# Substitutions in a minibinder against a Leptospira DUF1801 protein

Our target is the DUF1801 domain-containing protein from Leptospira ognonensis.

Target sequence: MHKQTKMDLQNPMVAEVYFNYPVAIREKLLQLRALVLLVARQTEGVGRIEEGLRWGEPSFLTTESKSGSTIRVHTVKNHPNQYAMYFNCKTDLINRFHQKYPTKLKFSGNRAILFELDEEIPLEIVKECITEALTYNLKKSKK

Starting binder sequence: NSSEEQQEILIDRIKFLLAMLKFGIKKVKENGEVSEKTLKNIKNIRKSIIELIELLIKSIEESQ

Co-folded model of the target and the binder:
Amino acid sequence: MHKQTKMDLQNPMVAEVYFNYPVAIREKLLQLRALVLLVARQTEGVGRIEEGLRWGEPSFLTTESKSGSTIRVHTVKNHPNQYAMYFNCKTDLINRFHQKYPTKLKFSGNRAILFELDEEIPLEIVKECITEALTYNLKKSKK
Amino acid sequence: NSSEEQQEILIDRIKFLLAMLKFGIKKVKENGEVSEKTLKNIKNIRKSIIELIELLIKSIEESQ
């Protein structure tokens, strides 16, 4: 009954990564984590999210349903007052978001939505972006 | 329903903060001493857990 699973091993390691962030960054990244998990529960077809690490960064995968593309959250190199949500650069997700929210969100290349520590997360807009990522393989061409 | 989903997310957030706290305690045991940074982290996590528990209680009261 008590078999060690992939999720069991990754939970402590993911918790360790969050523990080690600077406190202000951690609080914001935990807020993003909560949004991903909430959207997953509220969106039909997504199912359970598998949390893990990709390149040492907290990651969110739809491994069970295979409904979406991977989301990651992390800091921004050389910008201690920024954090980011990262998307697979092979998707058109950032292009979609840029077209929808050209002034409401900030971006880095074709990979990331950027956030500032001293600004509020635009919750409804970010939830829509998370939805697009988590349903990427179900609603790939949605604008 | 929406209130149950919010309560489940609050419970998950509390559980995850407890996992973080467990790591913090393990780090203290392994190092044999408590750094100021580690103690500050543990106190911050405790504060966050308390706040989430209060939000969970409020959510339960409002859903009745």

Every structure here is computed, and every effect reflects a model's assessment of the interface, not a measurement.

Round 1. We begin with F16Y+L17I in the binder's first helix. Phe16 lies against the target's Val14, Ala15, Tyr18, Leu30 and Arg33, while Leu17 just grazes Leu30. Predicted binding is far weaker than for the starting design, which remains our baseline. Tyr16 trades Val14 for the target's Leu9, Ile17 still grazes Leu30, and the binder's Met20, Phe23 and Asn41 lose contacts. A hydroxyl may fit poorly in this largely nonpolar patch, but we cannot separate the two substitutions.

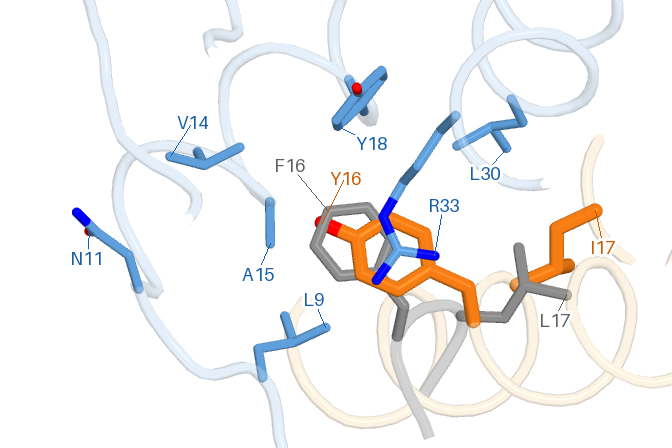
F16Y+L17I, with old side chains in gray, new ones in orange, and target residues including Leu9, Tyr18 and Leu30 in blue. These views use one predicted model apiece and draw its polar contacts as dashes; the discussion ignores those that don't recur across predictions.

Round 2. Next comes Q6W+F23K, at opposite ends of the same helix. Gln6 brushes the target's Leu38, and Phe23 rests on its Glu16 and Phe19. The design ranks far lower, and we keep the baseline. The model cannot place this binder with confidence, so we have no new contacts to read. Losing an aromatic ring beside Phe19 could be costly, though the bulky tryptophan might also be responsible.

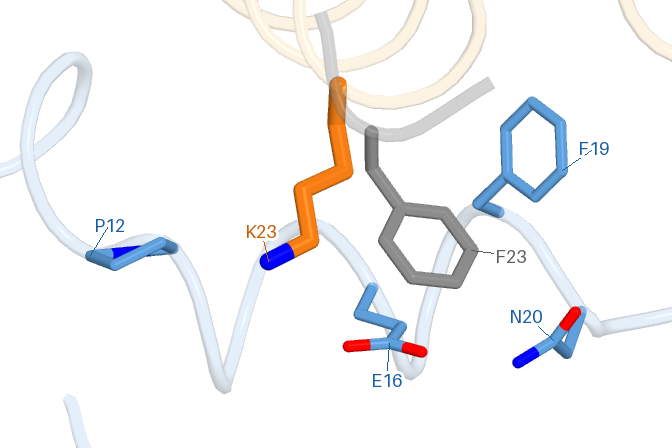
F23K with the target's Pro12, Glu16, Phe19 and Asn20.

Round 3. Now take F16M alone, replacing the ring that sits among the target's Val14, Ala15, Tyr18, Leu30 and Arg33. Predicted binding is far stronger, and this becomes the baseline. Met16 keeps all those partners except Val14, while the binder's Glu5 gains contact with the target's Leu38, and Ile9 with its Ala34. Glu5 also comes near the target's like-charged Glu124. A flexible, nonpolar chain probably fits this patch better than a rigid ring, letting the helix settle.

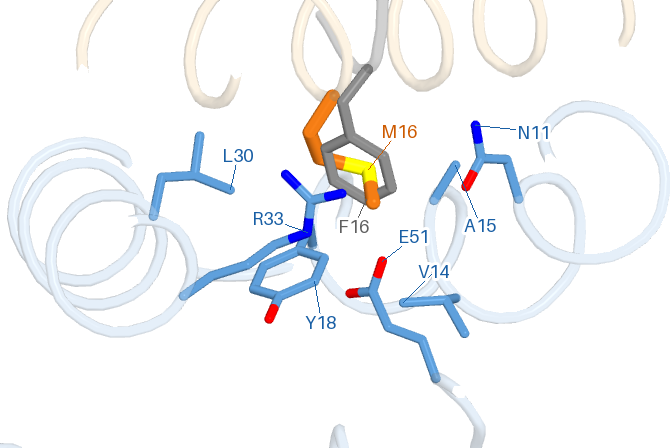
F16M among the target's Val14, Ala15, Tyr18, Leu30 and Arg33.

Round 4. K26R changes a lysine late in the first helix that has no lasting contact with the target. The ranking is about the same, so the baseline stands. Arg26 only skims the target's Pro12. Exchanging positive side chains at the rim presumably changes too little to matter.

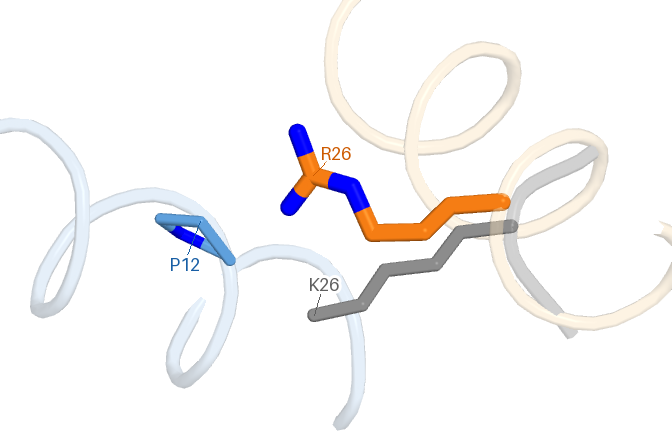
K26R beside the target's Pro12.

Round 5. With E8A we turn to a first-helix glutamate that leans on the target's Leu38 and forms a salt bridge with its Arg41. By the model, this design is less likely to bind, and Glu8 stays. Ala8 hardly reaches Arg41, and the binder's Ile9 and Asp12 both lose touch with the target's Ala34. The likely cost is the missing charge pair, which may help hold this end of the helix in place.

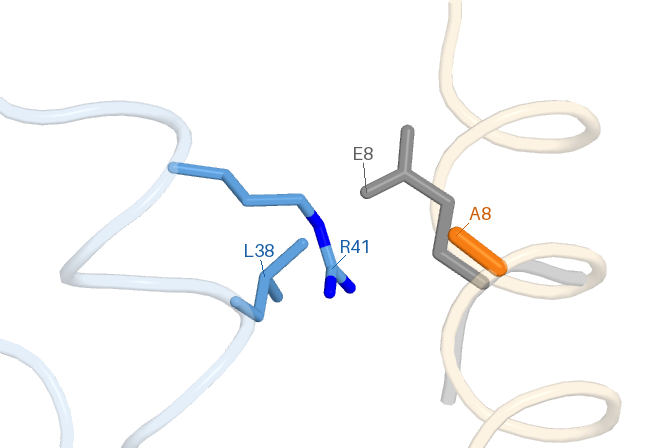
E8A with the target's Leu38 and Arg41.

Round 6. L17E+I45N puts a substitution in each helix. In the baseline, Leu17 rests on the target's Leu30, and Ile45, in the second helix, on its Phe19. Predicted binding is much weaker, and we keep neither. Glu17 sits near the target's Glu27, Asn45 makes only glancing contact with its Phe19 and Arg26, and the binder's Glu5 loses a salt bridge to the target's Lys127. Charge repulsion and poorer nonpolar cover for Phe19 are both plausible causes.

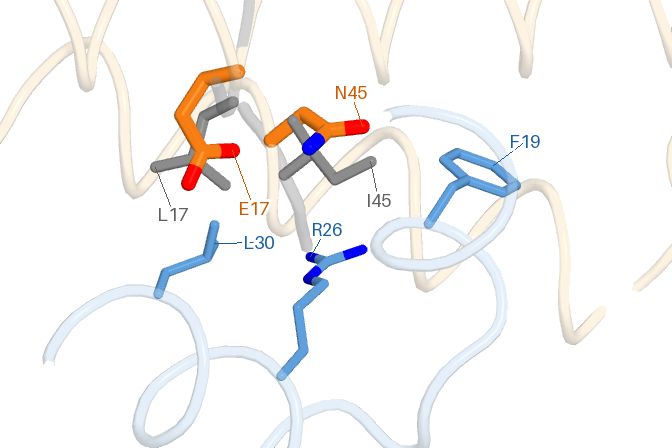
L17E+I45N with the target's Phe19, Arg26 and Leu30.

Round 7. Consider D12I+N41W. Asp12, in the first helix, has a backbone hydrogen bond with the target's Arg33, touches its Ala34 and Leu37, and forms a salt bridge with its Arg41. Asn41, in the second, lies against the target's Phe19 and hydrogen-bonds to that residue's backbone and to Arg26. The pair ranks lower and is dropped. Ile12 and Trp41 keep the nonpolar contacts but lose the polar ones, while the binder's Asn44 and Ser48 pick up hydrogen bonds to Arg26. Those new bonds may not make up for the losses, though we cannot say which position matters more.

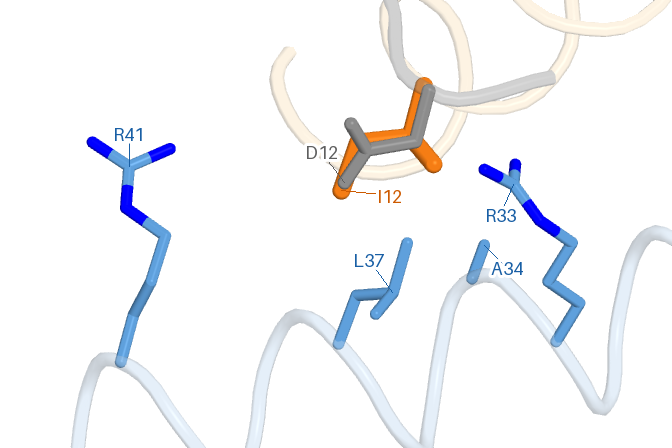
D12I with the target's Arg33, Ala34, Leu37 and Arg41.

Round 8. N44D places a negative charge in the second helix, where Asn44 touches the target's Val23. Predicted binding is essentially unchanged, and we stay with the baseline. Asp44 touches Val23 too, suggesting that a side chain of similar shape serves equally well, charged or not.

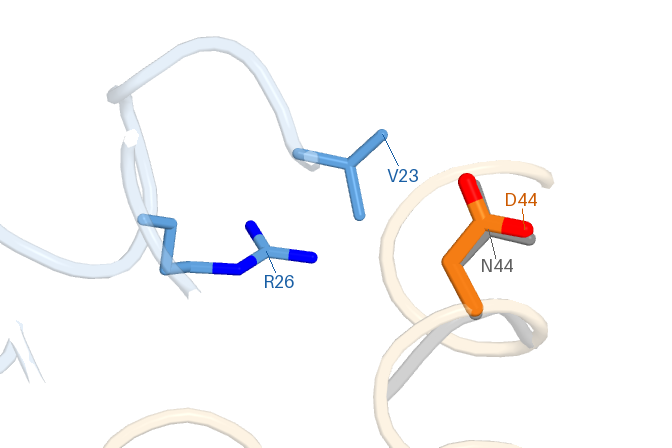
N44D near the target's Val23 and Arg26.

Round 9. We return to the first helix with L17N, replacing the leucine that lies on the target's Leu30. The design ranks about level with the baseline and is not adopted. Asn17 lightly brushes the target's Glu27 and Leu30, and the binder's Asp12 loses contact with the target's Leu37. Position 17 apparently does not need to be nonpolar.

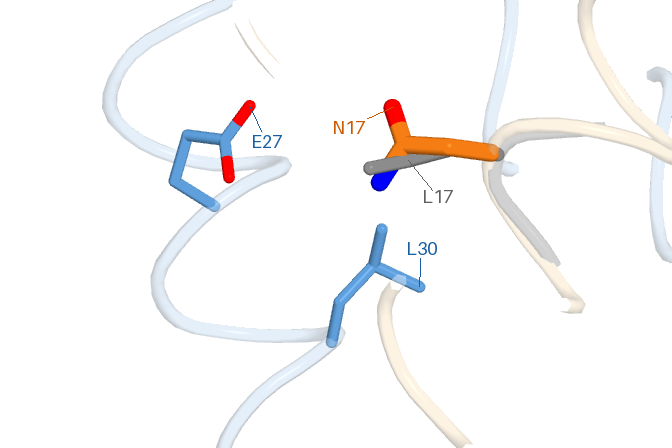
L17N with the target's Glu27 and Leu30.

Round 10. In M16D+I42L, the outgoing methionine nestles against the target's Ala15, Tyr18, Leu30 and Arg33, and the second-helix isoleucine touches its Phe19. The model finds this design far less likely to bind, so the baseline holds. Leu42 still touches Phe19. Asp16 keeps Leu30 and forms a salt bridge with Arg33, but loses Ala15 and Tyr18. Another salt bridge appears between the binder's Lys27 and the target's Glu16. These pairs probably cannot repay the cost of putting a short, charged group in a nonpolar patch, although Leu42 may contribute to the drop.

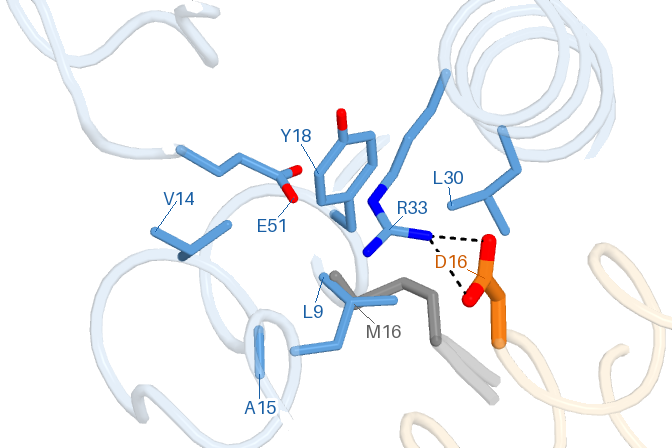
M16D among the target's Ala15, Tyr18, Leu30 and Arg33.

Round 11. D12T+M20L changes two first-helix positions. Asp12 contacts the target's Arg33, Ala34 and Leu37 and pairs with its Arg41, while Met20 lies across its Ala15, Tyr18, Phe19 and Arg26. Predicted binding is stronger, and both substitutions join Met16 in the baseline. Thr12 touches only Ala34, and Leu20 keeps Ala15, Tyr18 and Phe19. The binder's Glu8, Phe23 and Thr38 gain close contact with the target's Arg41, Ala15 and Phe19, respectively, though other contacts go, including the hydrogen bond from the binder's Asn41 to Arg26. The binder may sit more snugly around Phe19, but neither substitution can take the credit alone.

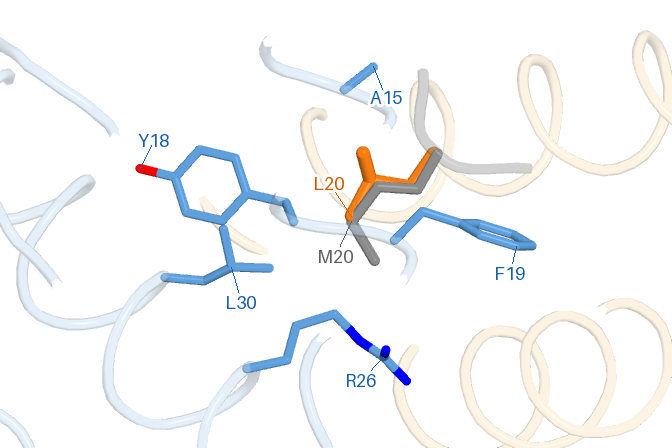
M20L with the target's Ala15, Tyr18, Phe19, Arg26 and Leu30.

Round 12. Now we have S2K+L17N. Ser2, at the start of the first helix, has no stable partner on the target, and Leu17 rests on the target's Leu30. The ranking hardly moves, and neither is carried forward. Lys2 finds no stable partner either, while Asn17 hydrogen-bonds to the target's Glu27. The binder's Ser48 also meets Glu27, but Leu20 loses the target's Phe19, so gains and losses may cancel.

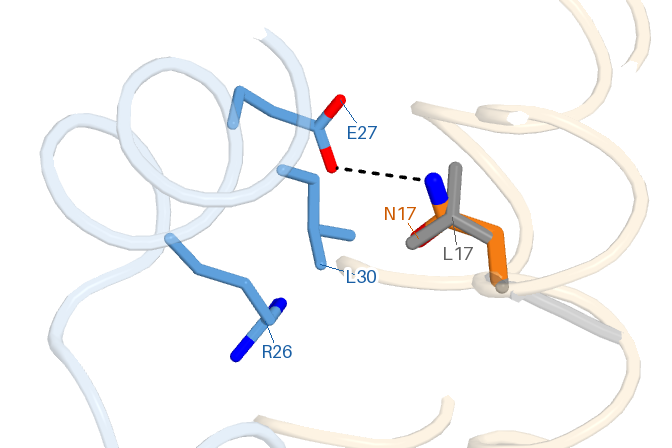
L17N beside the target's Arg26, Glu27 and Leu30.

Round 13. Here L17N comes alone, replacing the leucine against the target's Leu30 in the current baseline. By the model, binding is about as likely as before, and Leu17 stays. Again Asn17 bonds to the target's Glu27 while Leu20 parts from its Phe19. That trade evidently does not depend on the lysine at position 2.

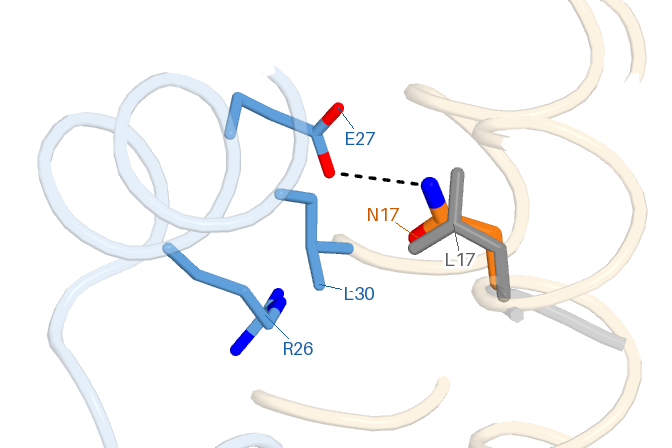
L17N with the target's Arg26, Glu27 and Leu30.

Round 14. We revisit N44D, now with Thr12 and Leu20 present and Asn44 still against the target's Val23. The design ranks about the same, leaving the baseline in place. Asp44 keeps that contact, and its charge seems to find no useful partner.

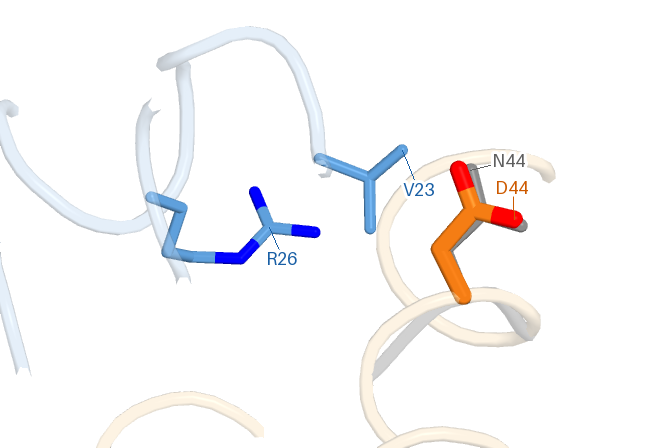
N44D beside the target's Val23 and Arg26.

Round 15. F23Y adds a hydroxyl to the first-helix ring that covers the target's Ala15, Glu16 and Phe19. Predicted binding holds roughly steady, and we retain Phe23. Tyr23 covers the same residues, so the ring probably does the work and the hydroxyl adds little.

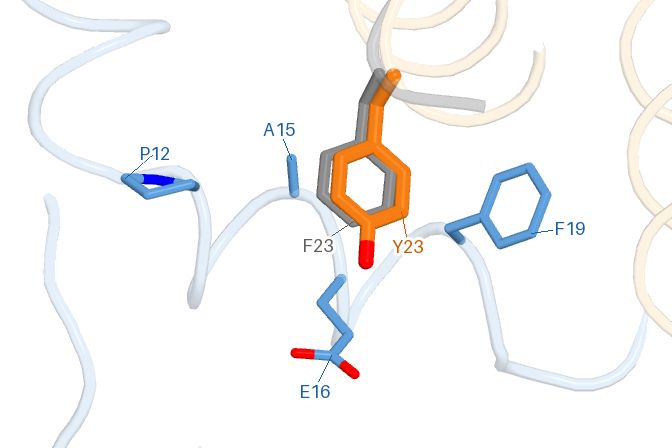
F23Y with the target's Pro12, Ala15, Glu16 and Phe19.

Round 16. F23Y+N44D changes both the ring on the target's Ala15, Glu16 and Phe19 and the asparagine on its Val23. The combination ranks alongside the baseline, which we keep. Tyr23 and Asp44 preserve those contacts, as we might expect from two substitutions that largely conserve shape.

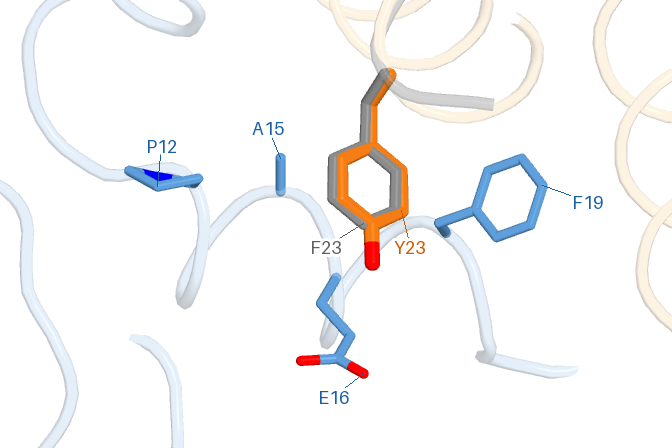
F23Y near the target's Pro12, Ala15, Glu16 and Phe19.

The best design overall is the baseline from round 11, carrying D12T+F16M+M20L. It ranks far higher than the starting design, and the model is confident of its interface.

Final binder sequence: NSSEEQQEILITRIKMLLALLKFGIKKVKENGEVSEKTLKNIKNIRKSIIELIELLIKSIEESQ

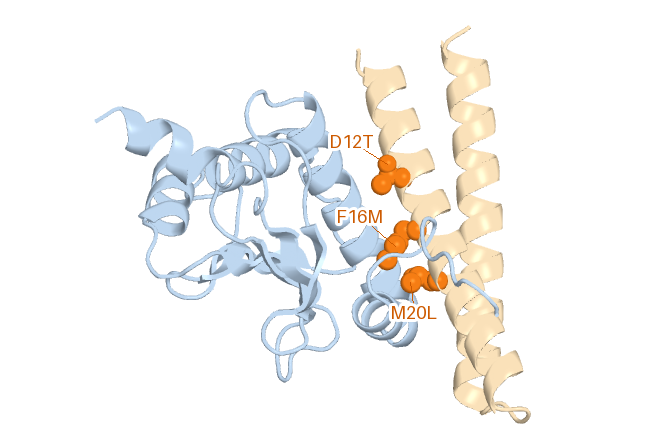
The whole final complex, with the target in pale blue, the binder in pale orange and the side chains of D12T+F16M+M20L as orange spheres.

So what does this target want from a binder? The predictions favor nonpolar side chains over the target's Ala15, Tyr18, Phe19 and Leu30. Our clearest evidence is at binder position 16, where flexible methionine ranks far above phenylalanine. Leucine at 20 and threonine at 12 are favored as a pair, and either phenylalanine or tyrosine serves at 23. From the second helix, Thr38, Asn41, Ile42 and Ile45 gather around the target's Phe19, with Asn41 hydrogen-bonding to its backbone. At the other end of the interface, the predictions favor glutamate at binder position 8, paired with the target's Arg41, while the binder's Glu5 and Ile9 lie against the target's Leu38.

There is some freedom at binder positions 2, 26 and 44, and position 17 accepts neutral asparagine. The predictions argue against trimming Glu8 to alanine. They also caution against tyrosine or aspartate at 16, lysine at 23, tryptophan at 41, asparagine at 45, and glutamate at 17 near the target's Glu27. Each of those appears only alongside a second substitution, so its individual cost remains an inference.